# Mutating an antibody Fv against a DUF1508 protein

The target is a DUF1508 domain-containing protein from Nitrospirota.

Target sequence: MTQSVTYKGYTIQPAPRHLVDTGQWELNVFISWITEDGEDSRHFVKTGRYATEEEATAQCIVYGRQIVDGQVPGSSVG

Starting Fv, numbered sequentially along each chain (H: marks heavy, L: light, and target residues have no prefix): VH: EVQLVESGGGLIQPGGSLRLSCVVSGFTRKNYHMSWIRQAPGKGLEWVSVISYGDIREYADSVKGRFTISRDSSQNTLYLQMNSLRAEDTAVYYCARDMLDGAAWGQGTLVTVSS VL: DIQMTQSPSPLSASVGDRVTITCQASQDIFIFVNWYQQKPGKAPKLLIHDTNTLQAGVPSRFSGSGSGTDFTFTISSLQPEDIATYYCQQDLNDPLTFGGGTKVEIK

Structure prediction before any mutation:
């Protein structure tokens, strides 16, 4: 169960997925925003090791914020 | 090293308009989020609006439709256009850089909305 | 909107005391709480972001903890210069909202 959040006018949708084979989490993050042409959306992903889905969800939100802030090389919403 | 200076506050009657300015200096990067936060006299803090470096804008419900945030990146200036002002808009208005590496705040400009 | 309920307010303590301020969110905000200090006549200053991460230059006597809906801000040994009003603020979802503030005084 994942819940979207609004950050700086962007919608961040966390979608963490547990990777059974590696014991890691795939932090899937969808970021969307409204333009004159309608809704734009981008998908970003990274992996990490976390104890719970709740922790992975929080880290998805952290990751999405970093992308919106322009702090992730090669990943942006602008 | 980052400096933010607000101006444009003053005394205005209800229904009036004001435009606040915030001049930003000391930045080496052009891409930053900017926010307006206000504080009514003797009261707590209230977030008013944000503009992202991608020019996405968000407003508090209490000001939506009346206030417009904008910026002129060539002048490093943030604006808040305030229309249809009400007594409850009376506050010190701060501009702030809203970044994970720390928020920098100006010293504020007072807006008083009174008959 | 996410409401932030802050207590106590006001708070009186002696120099050297451990001061604890709590903040409760109206819904789960995971770790996304910030803490600000505001001295009279000054703009607020961010001390802690994301529950427990201190801003550069902030003394180590300041700390934070919690998750979910219940968060705590602590001054381990109150100093005279810590007289200020302290605010929690949720940073999960726009619009960002603040607690009502806790004025810390020396008794």
């Amino acid at each position: 169960m994942t819940q979207s959040v609004t950050y700086k006018g962007y919608t961040i949708q966390p979608a963490p997925r547990h990777l059974v084979d590696t014991g890691q989490w795939e932090l899937n993050v969808f970021i969307s925003w409204i333009t004159e042409d309608g809704e734009d959306s981008r998908h970003f992903v990274k992996t990490g090791r976390y104890a719970t889905e709740e922790e992975a969800t929080a880290q998805c939100i952290v990751y999405g914020r970093q992308i919106v802030d322009g702090q992730v090389p090669g990943s942006s919403v602008g | 090293e980052v400096q933010l200076v607000e101006s444009g506050g003053g005394l205005i009657q209800p229904g009036g308009s004001l435009r606040l300015s915030c001049v930003v200096s000391g930045f080496t990067r052009k891409n930053y989020h900017m926010s307006w936060i206000r504080q009514a006299p003797g009261k707590g803090l209230e977030w008013v609006s944000v503009i992202s470096y991608g020019d996405i804008r968000e407003y508090a419900d209490s000001v939506k439709g009346r206030f417009t945030i904008s910026r002129d990146s060539s002048q490093n200036t943030l604006y808040l256009q305030m229309n249809s002002l009400r007594a409850e808009d009376t506050a010190v208005y701060y501009c702030a850089r809203d970044m994970l590496d720390g928020a920098a705040w100006g010293q504020g400009t007072l807006v008083t909305v009174s008959s | 909107d996410i409401q932030m309920t802050q207590s106590p307010s006001p708070l009186s303590a002696s120099v050297g005391d451990r001061v604890t301020i709590t903040c409760q969110a109206s819904q789960d905000i995971f770790i996304f709480v910030n803490w600000y200090q505001q001295k009279p006549g000054k703009a607020p200053k961010l001390l802690i972001h994301d529950t427990n991460t201190l801003q550069a230059g902030v003394p180590s006597r300041f700390s934070g903890s919690g998750s979910g809906t219940d968060f705590t801000f602590t001054i381990s040994s109150l100093q005279p210069e810590d007289i200020a009003t302290y605010y929690c603020q949720q940073d999960l979802n726009d619009p960002l909202t603040f607690g009502g503030g806790t004025k810390v005084e020396i008794k």

Every structure and binding effect described here is a computational prediction, not a measurement.

## Trial 1: H:Glu58→Ser/L:Asp94→Phe

H:Glu58, in CDR-H2, rests against Gly9. L:Asp94, in CDR-L3, lies along Thr6 and Tyr7, pairs backbone to backbone with Thr6, and hydrogen-bonds to the main chain of Lys8 and Gly9. In predicted binding, the pair is a large step backward from the starting design, which remains the current lead.

The variant has no reliable docked structure. Phenylalanine cannot make side-chain hydrogen bonds and serine may fall short of Gly9, so either could be responsible.

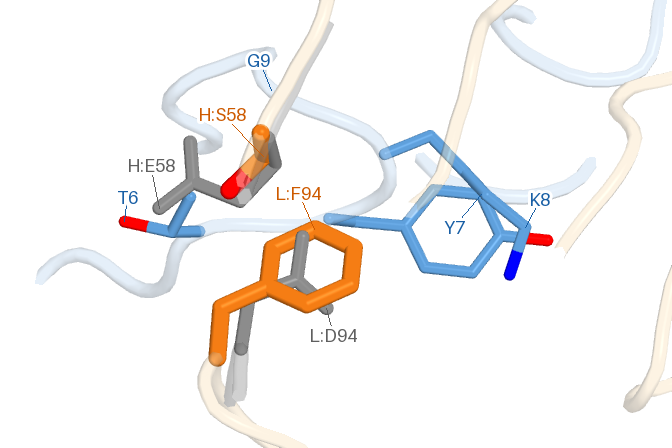
L:Asp94→Phe and H:Glu58→Ser overlaid on the earlier pose near Thr6 to Gly9, with old side chains gray, new ones orange and target residues blue. Each close-up shows one of several predicted models, with close polar atoms joined by dashes; a bond that most other predictions lack is treated as absent in the text.

## Trial 2: H:Leu100→Ile

H:Leu100, in CDR-H3, makes no persistent contact with the target. Compared with the current lead, isoleucine produces roughly equivalent predicted binding and is not kept.

It does reach Asp69, but a hydrocarbon beside an acidic residue probably adds little.

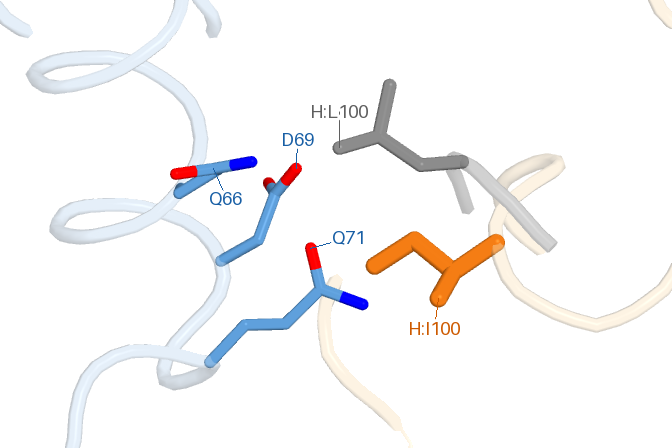
H:Leu100→Ile with Gln66, Asp69 and Gln71.

## Trial 3: H:Ile56→Asp

H:Ile56, in CDR-H2, sits against Gly9, Tyr10 and Trp33. The aspartate variant should bind far less tightly than the current lead, and it is dropped.

No dependable pose emerges. This aromatic patch likely wants a nonpolar partner, whereas a carboxylate would give up water for little in return.

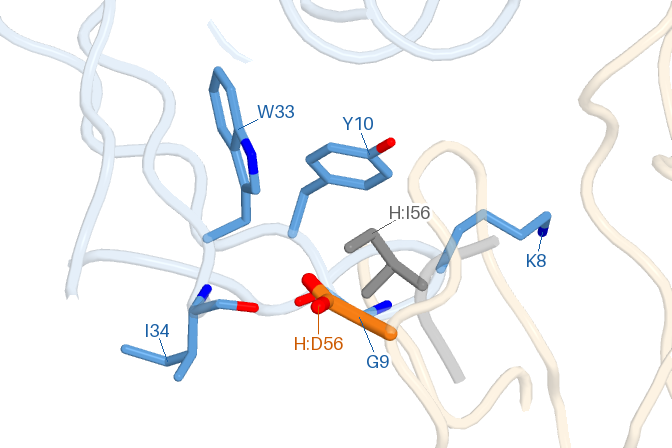
H:Ile56→Asp superposed on the earlier pose, near Gly9, Tyr10 and Trp33.

## Trial 4: H:Val50→Ala/L:Asp50→Leu

H:Val50, in CDR-H2, contacts Lys8, while L:Asp50, in CDR-L2, only grazes Arg65. The model output for this pair is impaired binding, so the lead stands.

The binder's placement becomes uncertain. Alanine may leave a gap beside Lys8, or leucine may fit poorly; the trial cannot separate the two.

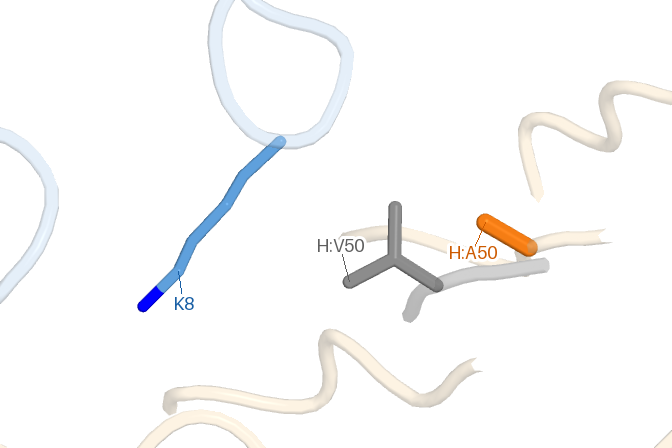
H:Val50→Ala with Lys8.

## Trial 5: L:Asp94→Asn

L:Asp94 hydrogen-bonds to the backbone of the turn at Lys8 and Gly9. According to the prediction, asparagine makes the binder much worse at holding the target, and it is rejected.

The complex cannot be modelled with confidence. Asparagine is nearly the same size as aspartate, which points to the lost charge: a carboxylate is a stronger acceptor for backbone NH groups than a neutral amide.

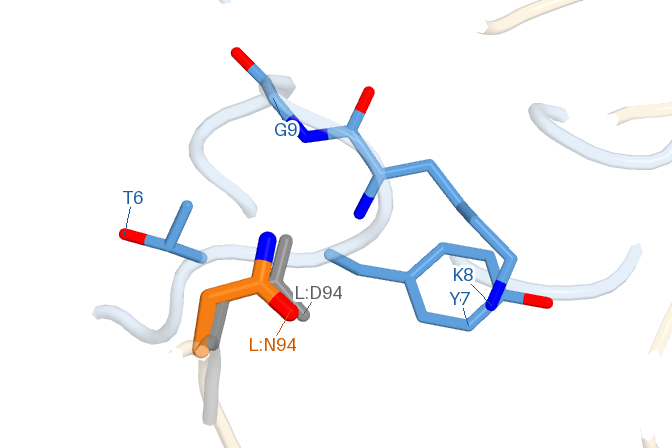
L:Asp94→Asn placed on the earlier pose beside Thr6 to Gly9.

## Trial 6: H:Asp98→Tyr

H:Asp98, in CDR-H3, sits against Lys8 and forms a salt bridge with it. In terms of predicted binding, tyrosine is a major setback from the current lead, which stays.

No trustworthy arrangement is found. Losing the lysine's charge partner is the likely cause, and the ring may add crowding.

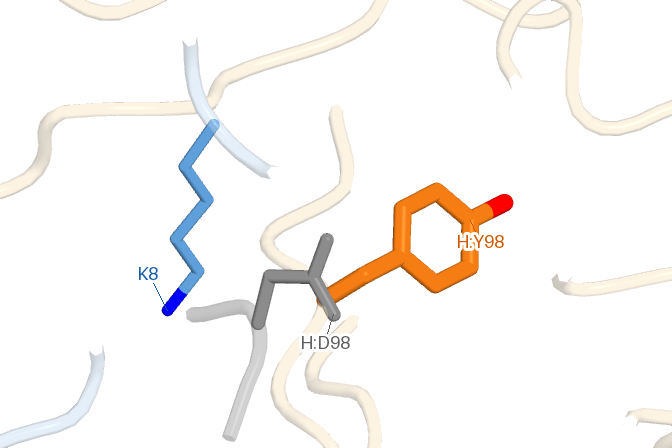
H:Asp98→Tyr with Lys8.

## Trial 7: H:Gly54→Asp/L:Asp91→Tyr

H:Gly54, in CDR-H2, brushes Tyr10. L:Asp91, in CDR-L3, holds the helical Arg65 through a salt bridge and a backbone hydrogen bond. Together, the mutations produce far looser predicted binding than the current lead and are discarded.

The docking is too uncertain to read. Tyrosine cannot preserve the salt bridge, a plausible cause, although the new heavy-chain acid may contribute.

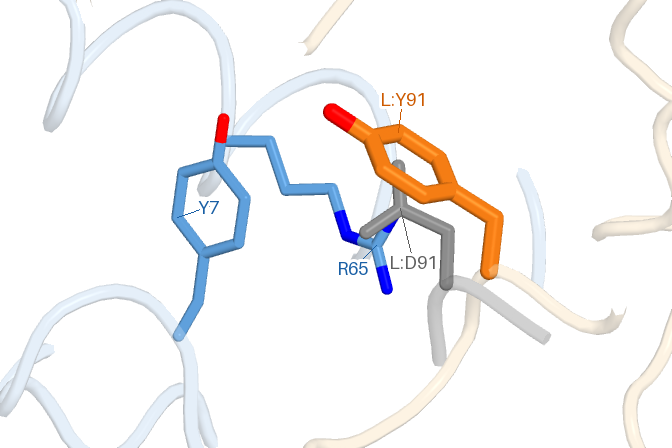
L:Asp91→Tyr with Tyr7 and Arg65.

## Trial 8: L:Asp94→Thr

L:Asp94 still runs along Thr6 and Tyr7 and bonds to the turn beyond them. The threonine variant is expected to bind much less tightly than the current lead and is set aside.

It yields no convincing pose. As with asparagine, polarity alone seems unable to replace the carboxylate.

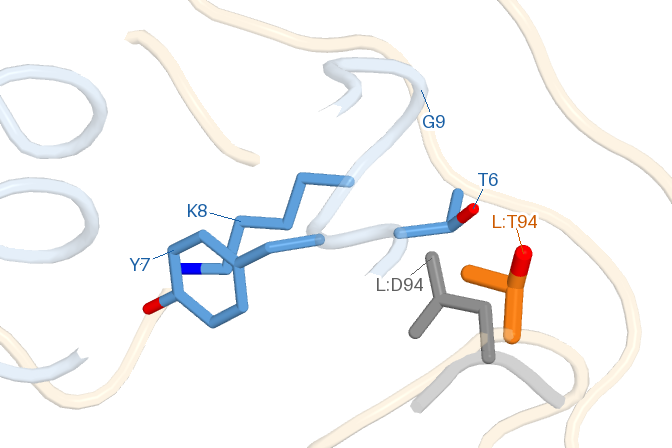
L:Asp94→Thr with Thr6, Tyr7, Lys8 and Gly9.

## Trial 9: L:Asp50→Ile

L:Asp50 has only its glancing contact with Arg65. The model output for isoleucine is improved binding, and this variant becomes the current lead.

Isoleucine is just as marginal against Arg65. Elsewhere, H:Leu100 now meets Gln71 and L:Asp94 slips off Tyr7, but these shifts do not clearly explain the gain. Since the acid is dispensable, suspicion in trial 4 moves toward H:Val50→Ala, although leucine need not behave like isoleucine.

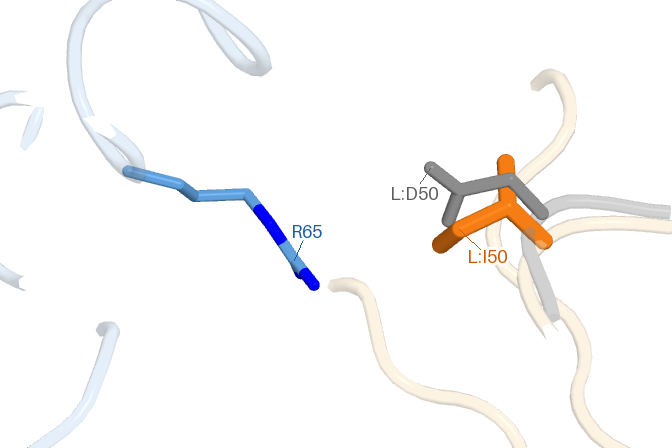
L:Asp50→Ile with Arg65.

## Trial 10: L:Asn93→Asp

In the current lead, L:Asn93 of CDR-L3 touches Val5 and hydrogen-bonds to the Thr6 backbone. According to the prediction, aspartate makes the binder better at holding the target, so it joins L:Ile50 in the lead.

The contacts are unchanged. A charged acceptor may strengthen the existing bond to the strand.

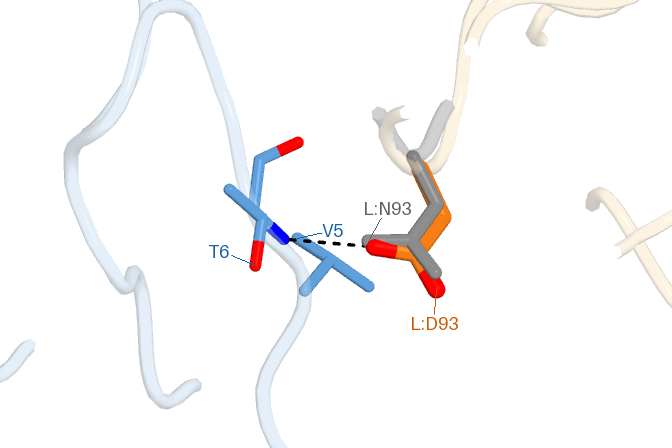
L:Asn93→Asp with Val5 and Thr6.

## Trial 11: H:Ser52→Phe/L:Ile31→Gln

H:Ser52, in CDR-H2, contacts and hydrogen-bonds to Tyr10. L:Ile31, in CDR-L1, skims Ala58, Gln59 and Val62. For predicted binding, the pair is a long step backward from the current lead and is not adopted.

No well-defined complex results. Phenylalanine removes a hydroxyl and may be too large for the space by Tyr10, but the glutamine cannot be ruled out.

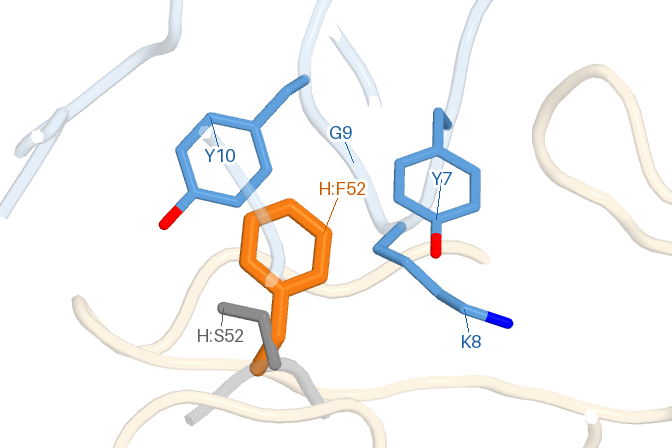
H:Ser52→Phe superposed on the earlier pose, with Tyr7 to Tyr10.

## Trial 12: H:Gly54→Arg/L:Asp94→Glu

H:Gly54 has only fringe contact with Tyr10. L:Asp94 retains its contact and backbone pairing with Thr6 and its bond to the Lys8 main chain. Compared with the current lead, the double mutation produces far tighter predicted binding, and both changes are carried forward.

H:Arg54 hydrogen-bonds to the Val77 backbone and lies against Gly78, at the end of the target sequence. L:Glu94 keeps the Thr6 pairing, contacts Thr6, Tyr7 and Lys8, and bonds to the main chain of both Lys8 and Gly9. Meanwhile, H:Glu58 trades a hydrogen bond to Gly9 for contact with Thr6, and H:His33 loses its packing against Val68 and Asp69.

Arginine extends the interface, and glutamate probably carries the needed charge to the turn with better reach. Neither is tested alone, so the credit cannot be divided.

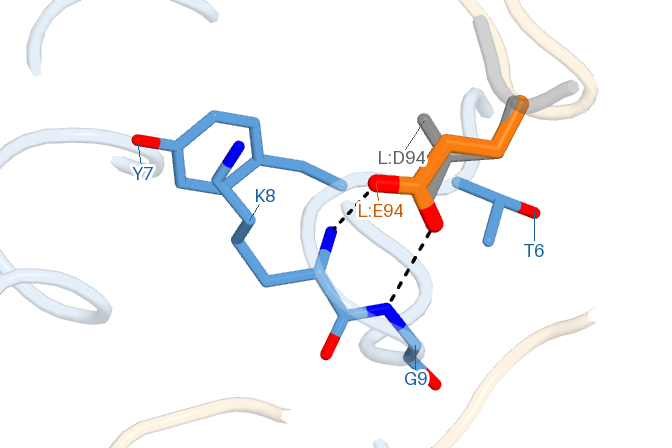
L:Asp94→Glu with Thr6, Tyr7, Lys8 and Gly9.

## Trial 13: H:Asp98→Gly

H:Asp98 remains salt-bridged to Lys8. The glycine variant should bind far less tightly than the current lead, and aspartate stays.

Glycine makes no lasting target contact. H:Val50 loses Lys8, and H:His33 and H:Tyr53 lose Asp69. New contacts from H:Ser52 to Lys8 and from H:Arg54 to the Gly78 backbone apparently fail to compensate. Both a large and a tiny replacement fare badly here, implicating the missing salt bridge more than size.

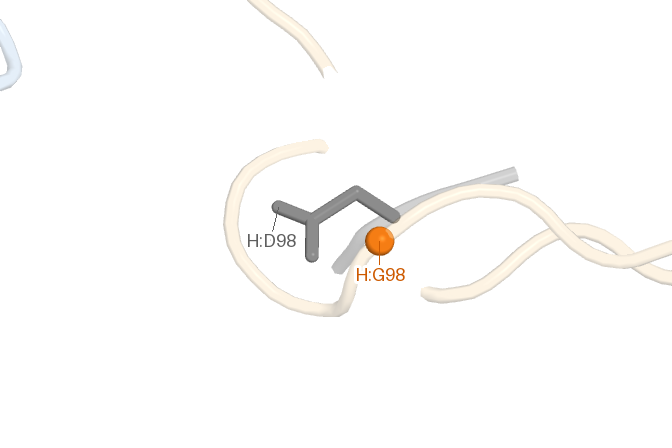
H:Asp98→Gly with the earlier binder superposed on the new pose, and no target residue near enough to show.

## Trial 14: H:Ile56→Leu

H:Ile56 covers Gly9, Tyr10 and Trp33. The model output for leucine is essentially unaltered binding, so the lead keeps isoleucine.

Leucine covers the same patch, and H:Ser52 picks up contact with Lys8. Taken with the aspartate result, this suggests that nonpolar character matters more than branching.

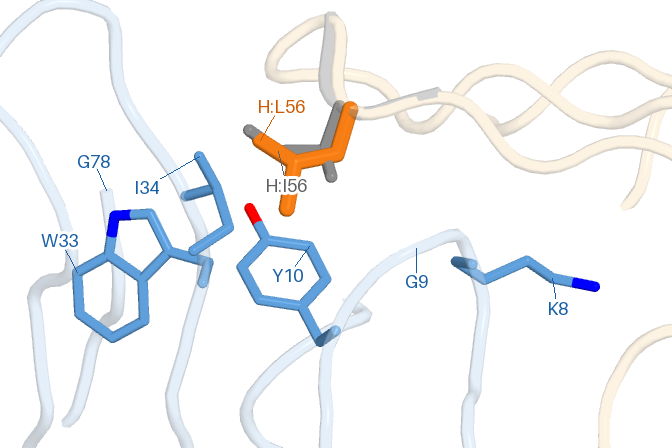
H:Ile56→Leu with Gly9, Tyr10, Trp33 and neighboring target residues.

## Trial 15: L:Glu94→Tyr

L:Glu94 lies along Thr6 to Lys8 and bonds to the backbone of Thr6, Lys8 and Gly9. According to the prediction, tyrosine makes the binder far worse at holding the target, and the lead is unchanged.

The variant cannot be placed reliably. A bulky neutral ring is probably a poor substitute for a carboxylate at this turn.

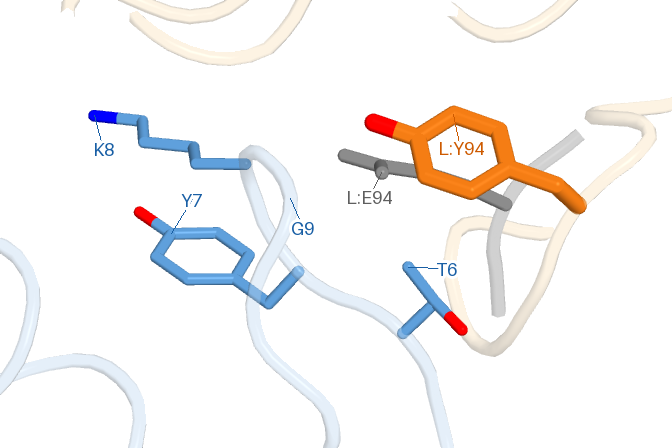
L:Glu94→Tyr with Thr6, Tyr7, Lys8 and Gly9.

## The final design

The best design is the lead from trial 12, carrying H:Gly54→Arg/L:Asp50→Ile/L:Asn93→Asp/L:Asp94→Glu. Its interface is modelled with confidence, and its predicted binding is far better than that of the starting Fv.

Final sequence: VH: EVQLVESGGGLIQPGGSLRLSCVVSGFTRKNYHMSWIRQAPGKGLEWVSVISYRDIREYADSVKGRFTISRDSSQNTLYLQMNSLRAEDTAVYYCARDMLDGAAWGQGTLVTVSS VL: DIQMTQSPSPLSASVGDRVTITCQASQDIFIFVNWYQQKPGKAPKLLIHITNTLQAGVPSRFSGSGSGTDFTFTISSLQPEDIATYYCQQDLDEPLTFGGGTKVEIK

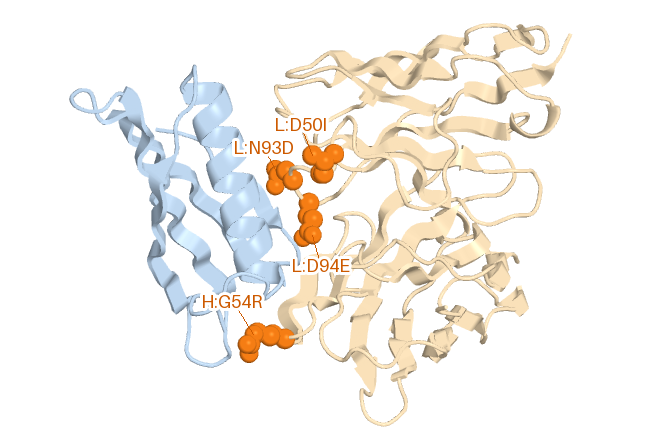
The final complex, with the target pale blue, the binder pale orange and side chains that differ from the start shown as orange spheres.

## What this target wants

The predictions favor acids around the target's stretch from Val5 to Gly9. L:94 calls for a carboxylate against the backbone of the turn, with glutamate in the best design. L:Asp93 suits the Thr6 backbone, and H:Asp98 supplies the charge partner for Lys8.

They also favor an aliphatic residue, isoleucine or leucine, at H:56 over Tyr10 and Trp33, and isoleucine over aspartate at the peripheral L:50. H:Arg54 reaching Val77, L:Asp91 bridging to Arg65, H:Val50 beside Lys8 and a small H:Ser52 look worth keeping, although the evidence comes from paired mutations.

Other modelled contacts go untested. L:Phe30, L:Phe32 and L:Leu92 cover the helix face around Ile61, while H:His33 and H:Tyr53 meet Asp69.

The changes the predictions most clearly disfavor are neutral residues at L:94, even polar ones, removal of the acid at H:98, and an acid on the aromatic patch at H:56.